Mutating a minibinder against a helix-hairpin-helix protein

The starting design is a three-helix minibinder of 93 residues. It lays its first and third helices against a helix-hairpin-helix domain-containing protein from Alphaproteobacteria. All structures and changes in binding described here are computer predictions, not laboratory measurements.

Target: MRTLLSLIRPTLFAASVVFAATFPSFGQDADARLNPNTATATELADVDGLPEAVAQAIVEARPFERTAQFDAVVSSEVEGDQKPRIYEQLFLPVDLNAATAEEIALIPGMTSRMIHEFEEYRPYGDIEQFNREIGKYVDDAEVARLRSYVVLND

Starting design: SPERNLTPEEEEIYRQLRLQLHEDLAAINVMIRELRKREESPEVRRLKEELERLRKEMREVLAKLREYTIEEAERKVESLRKQLEEVARRIDQ

A model of the two together, with the target as the first chain:
């Protein structure tokens, strides 16, 4: 049973302020989706279904460290059934080993079964392991699609 | 609002406060959807009204955030977060 109180995160203390470094977008697939940490204002303006106010909020709130932070900015103004269209064009890749089930669920078309399978094979040592293990459940095109939504950090 | 000469530390504080407000706004939207699933009652109606009030206030604070000093912004965001926590506890009961 989900408690609604768990949705409210305690305020972070100022210790994290000192480390507001830039977050590079290395490893994102070419010509895939826009990354909210690096997309220009012009690029964000071209995202179908993204309200202008949300595009501005993304620029003001970045850099995002987690997909959930990016999703919170979108979800503050965009209803859940409208998010997949946005996330097909603009998405902060989920960390393959560290992402929560809720973050994995943000991938368009994601099912409870596939969320379980993503978590089942942790820890992933390389992306070839992801391709191999997830490829047991979906065809090559779907593996490639899902691969474009994830990032492998150490 | 007119740009002040903020340090990188000060800019980061405002960024974190914006993120906190967006997270709370997203949580409010979830809570309103959960209440819609319940049978209407005076209590459900009051909880929805409180959430709508908090949402409006959070949007106003978000829009004016840079107009506040950091201390003022921190107080406003924390006050709104605590009010949201109380509403969430009442819904969870």

Binder helix 1 runs along target residues 60 to 79 and reaches the leucine-rich N-terminal segment. Helix 3 follows that segment from target T3 to T11, while helix 2 contributes a salt bridge from binder R59 to target E77. Each mutant is made from, and compared with, the current lead, initially this design.

R33S is expected to be a stronger binder and becomes the current lead. The arginine in helix 1 forms a salt bridge with target E79, whereas serine has no lasting contact. Elsewhere, binder E74 settles against target F13. The bridge is evidently dispensable, perhaps because an exposed ion pair gains little over contact with water.

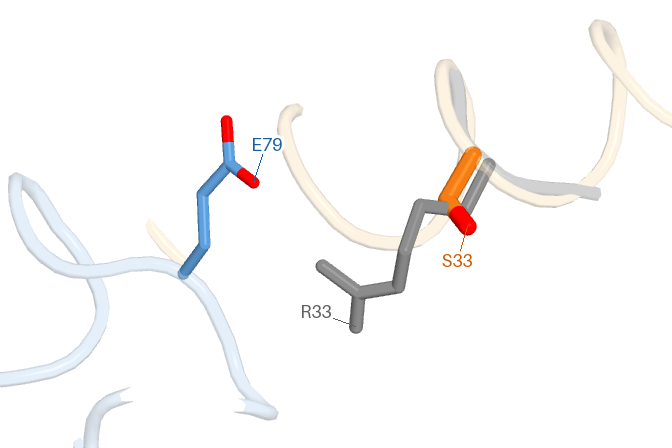
R33S near target E79, with the old side chain in gray, the new one in orange and target residues in blue. In every panel, a dashed line is a polar contact in that particular model; the discussion ignores those that don't recur across predictions.

I13N leaves the modelled interaction about the same, so the lead stays. This helix 1 isoleucine only grazes target F13, and asparagine makes no consistent contact. So marginal a hydrophobic contact probably has little to lose.

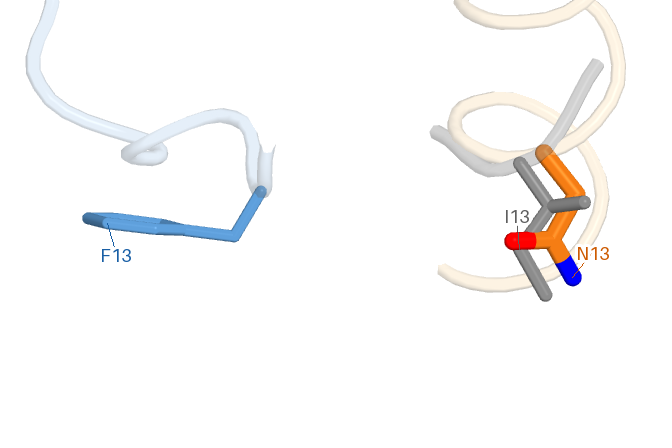
I13N beside target F13.

E74Q scores level with the lead and is not kept. Removing this charge in helix 3 trades contact with target F13 for a faint one with target A14, while binder R81 leans on target T11. Neither the charge nor the F13 contact seems essential.

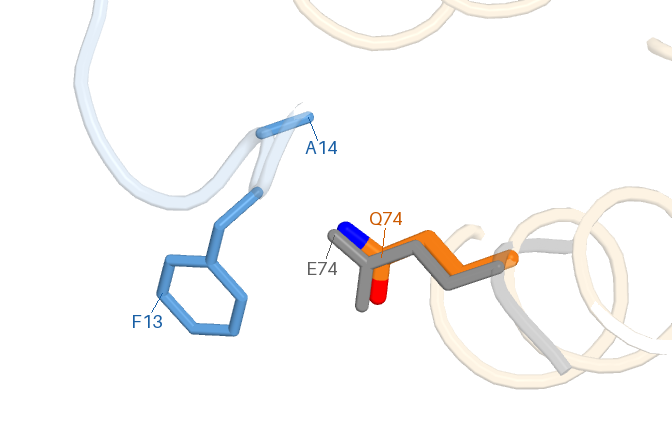
E74Q with target F13 and A14.

R81H also ties in the prediction and is set aside. The helix 3 arginine lies against target I8 and P10 and hydrogen-bonds to T11. Histidine keeps the T11 bond and adds one to the target R9 backbone, but gives up the packing. Binder V77 gains target F13, while binder Q20 and A27 lose target R9 and L7, respectively. Gains and losses may simply cancel.

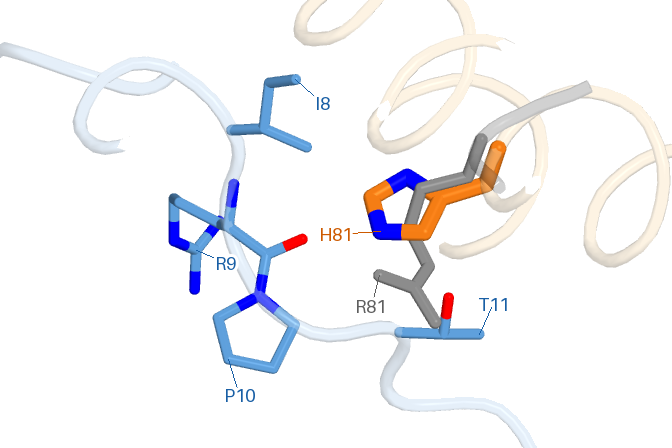
R81H along target I8, R9, P10 and T11.

A26L+E78N+R81V comes out far behind in the prediction. The mutant cannot be placed reliably, so only the old contacts are informative. Binder A26 sits against target A72 and S75, where leucine may be too bulky. Binder E78 and R81 both hydrogen-bond to target T11, and valine's side chain cannot do so. Any of the three mutations could be responsible.

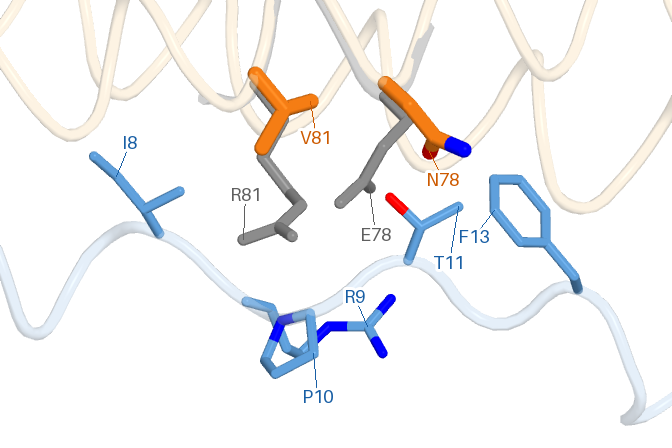
R81V and E78N, laid onto the lead's pose, near target I8, P10, T11 and F13.

E34K makes no real difference to the score, and the lead stands. Glutamate and lysine both rest on target L4 from helix 1, suggesting that their carbon stems matter more than their charges. Binder L19 picks up target A61 and F64, and binder E74 lets go of target F13.

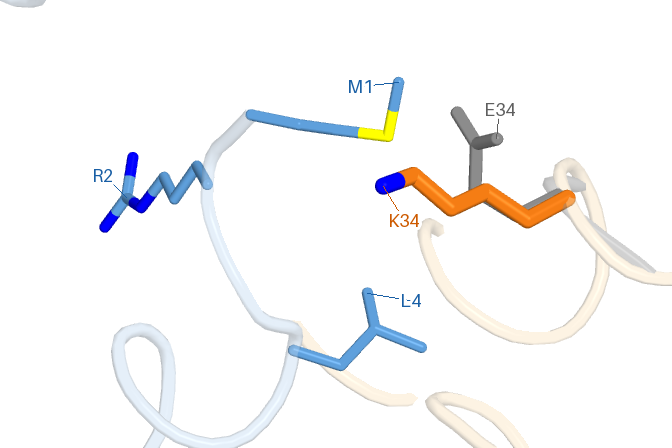
E34K beside target R2 and L4.

With H22Y+E74R+E85T, the modelled interaction gets stronger, and this mutant becomes the current lead. In helix 1, histidine touches target V73 and hydrogen-bonds to S76; tyrosine gives up that bond but spreads across target A57, A72 and V73. In helix 3, R74 leaves target F13, and T85 only brushes target L5 and I8, which the glutamate lay against. Binder L19 gains target F64, and binder R81 swaps target P10 for a bond to the R9 backbone, which binder Q20 releases. A larger ring covering a nonpolar patch is a plausible explanation, but tyrosine is not tested alone.

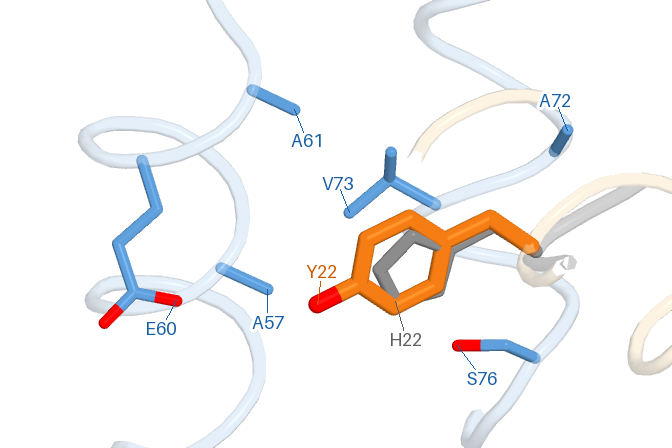
H22Y among target A57, A72, V73 and S76.

R18S+E23A+R89E is far inferior by the score, with no dependable placement on the target. In the lead, binder R18 and E23 reach from helix 1 to target E60 and A72, respectively, while binder R89 in helix 3 scarcely meets target L5. Shortening two contacting side chains may leave gaps, and R18S removes a positive charge beside an acid, but the individual effects cannot be separated.

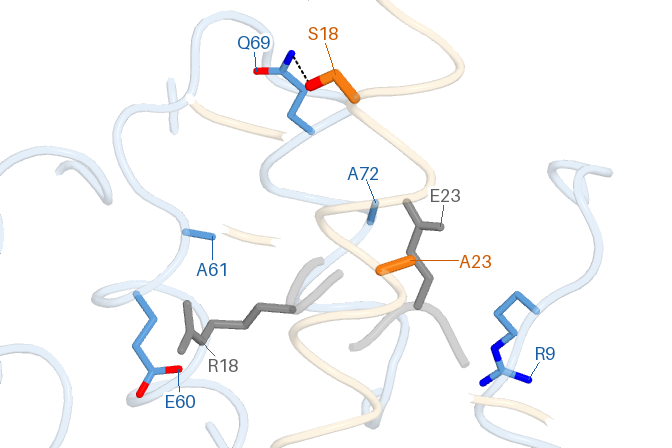
E23A and R18S near target R9, E60, Q69 and A72.

L25Y+R81I+R89Y is expected to be a much weaker binder. Y25 still meets target S76, and Y89 stays as peripheral as the arginine. I81 touches target T11 but loses I8 and the bond to the R9 backbone. Helix 1 also rearranges: binder Y22 moves from target A57 to S76, and binder A26 and N29 lose target S75. New links from binder Q20 to target R9 and binder E23 to target R66 apparently do not compensate. No single mutation can be blamed.

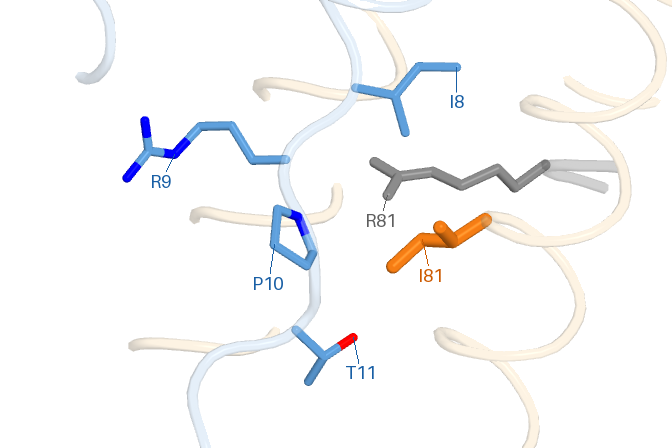
R81I beside target I8, R9, P10 and T11.

L19S scores far below the lead, and the prediction no longer settles on a trustworthy complex. This helix 1 leucine nestles against target F64 and Q69. Serine is too short and polar to cover the same surface, so the loss of a hydrophobic anchor is the likely cause. Here one mutation alone accounts for the drop.

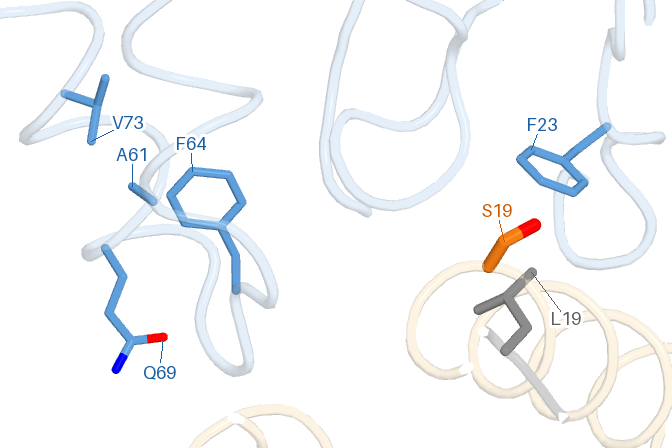
L19S with target A61, F64, Q69 and V73.

V30E comes out even in the prediction and is not carried forward. Like valine, the glutamate touches target L7 from helix 1, and it adds contact and a salt bridge with target R2. The cost of taking a charge partly out of water may offset the new pairing.

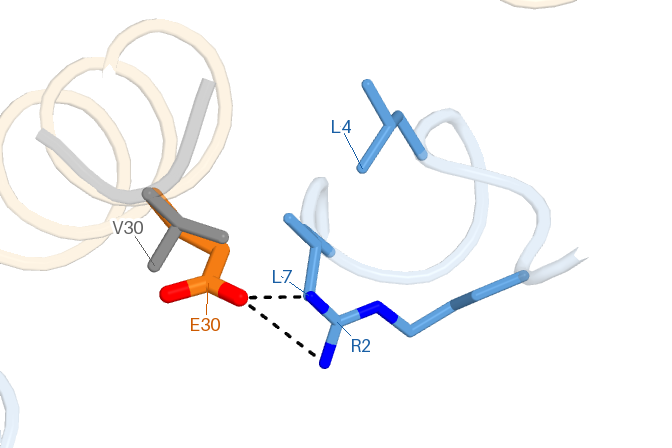
V30E near target R2, L4 and L7.

With D92L, the modelled interaction is essentially unchanged, and so is the lead. At the end of helix 3, aspartate touches target T3 and L4 and hydrogen-bonds to the backbone of L4 and L5. Leucine retains only L4, while binder E23 and E34 lose target A72 and L4, respectively. The contacts do not explain why these losses cost so little.

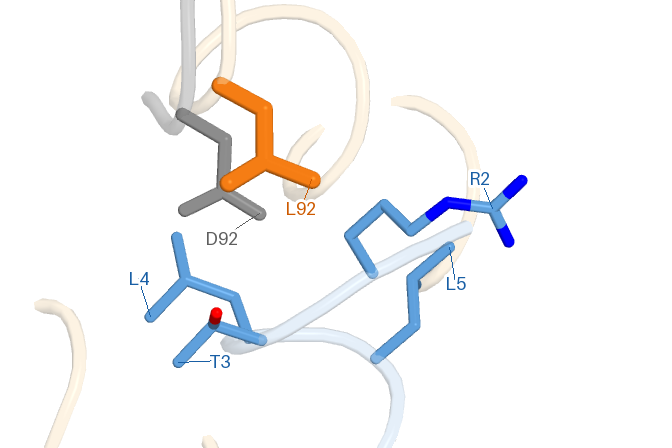
D92L against target T3, L4 and L5.

L25S is expected to be a weaker binder. Leucine lies over target S76 from helix 1, and serine no longer holds that contact. Binder Y22 shifts from target A57 to S76, and binder A26 and N29 lose target S75 and S76, respectively, although binder E23 pairs with target R66. The similar shift in the mutant containing L25Y suggests that leucine's particular shape helps seat the helix.

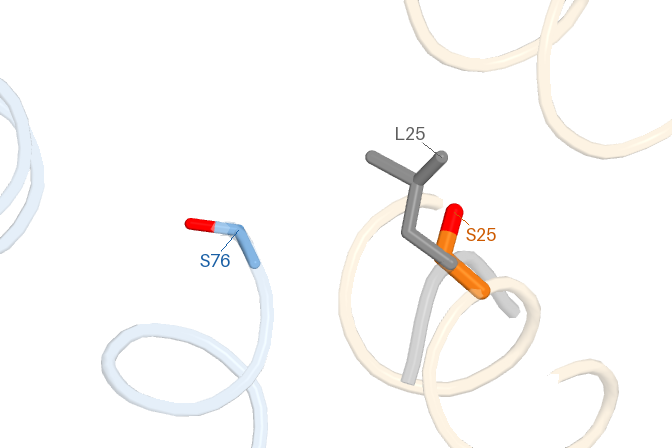
L25S beside target S76.

E34W scores on a par with the lead and is dropped. In this lead, the glutamate touches target L4 and forms a salt bridge with target R2; tryptophan keeps only L4. As with lysine, the position appears tolerant of a different side chain that still reaches the leucine.

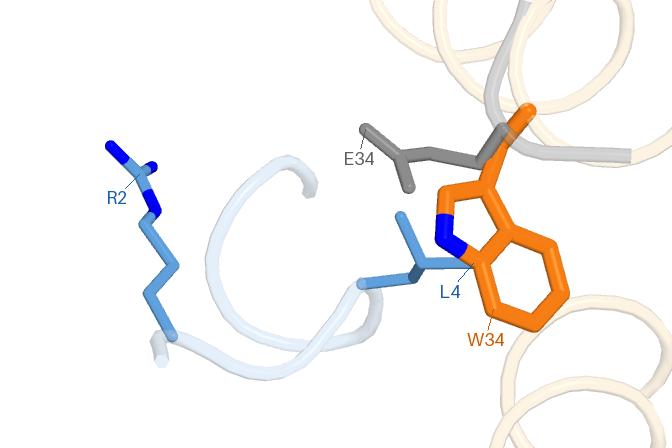
E34W with target R2 and L4.

A26E+A27V+E34A falls far behind in the prediction and yields no credible bound arrangement. In the lead, binder A26 fits against target A72 and S75, A27 against target L7, and E34 against target R2 and L4. Enlarging two close-fitting alanines may push helix 1 away, particularly with a charge at position 26. The effect of shortening binder E34 cannot be separated from this.

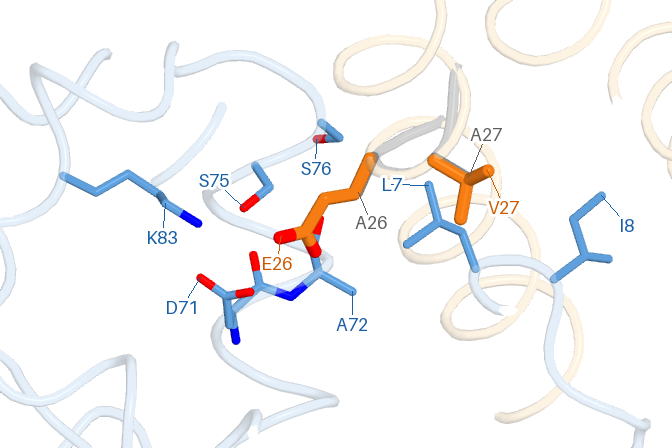
A26E and A27V, laid onto the lead's pose, near target L7, A72, S75 and S76.

The best design by the prediction is H22Y+R33S+E74R+E85T, which is expected to be a stronger binder than the start.

Final design: SPERNLTPEEEEIYRQLRLQLYEDLAAINVMISELRKREESPEVRRLKEELERLRKEMREVLAKLREYTIEEARRKVESLRKQLTEVARRIDQ

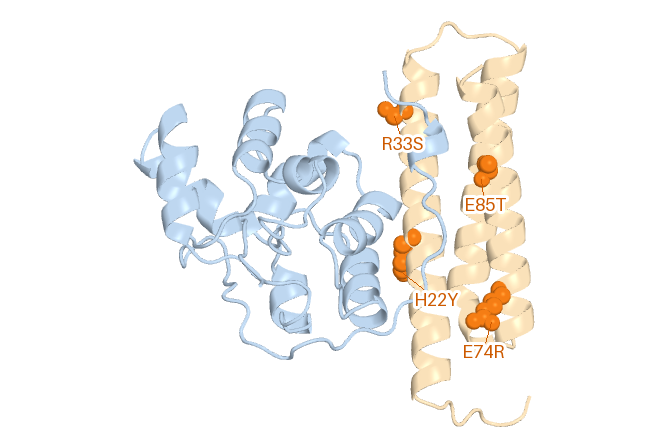
The final complex, with the target in pale blue, the binder in pale orange and side chains that differ from the start as orange spheres.

The predictions favor a close, largely nonpolar fit along binder helix 1. The clearest preferences are for leucine at 19, against target F64 and Q69, and at 25, against target S76; avoid serine at either. Tyrosine at binder 22 appears to suit target A57, A72 and V73, though it arrives with two other mutations. Small residues at binder 26 and 27 and long ones at 18 and 23 look safest, again on evidence from combined mutants.

Along the target's N-terminal segment, the predictions favor a hydrogen-bonding side chain at binder 81: arginine and histidine both serve, whereas valine and isoleucine appear only in much inferior combinations. Binder M31, L84, A88 and I91 cover target L4, L5 and I8, and binder R15, N29 and R59 supply polar contacts, but none of these is tested. Binder positions 13, 30, 34, 74 and 92 tolerate change, and serine is preferred to arginine at 33. Preserving the central fit appears to matter more than adding salt bridges around its edge.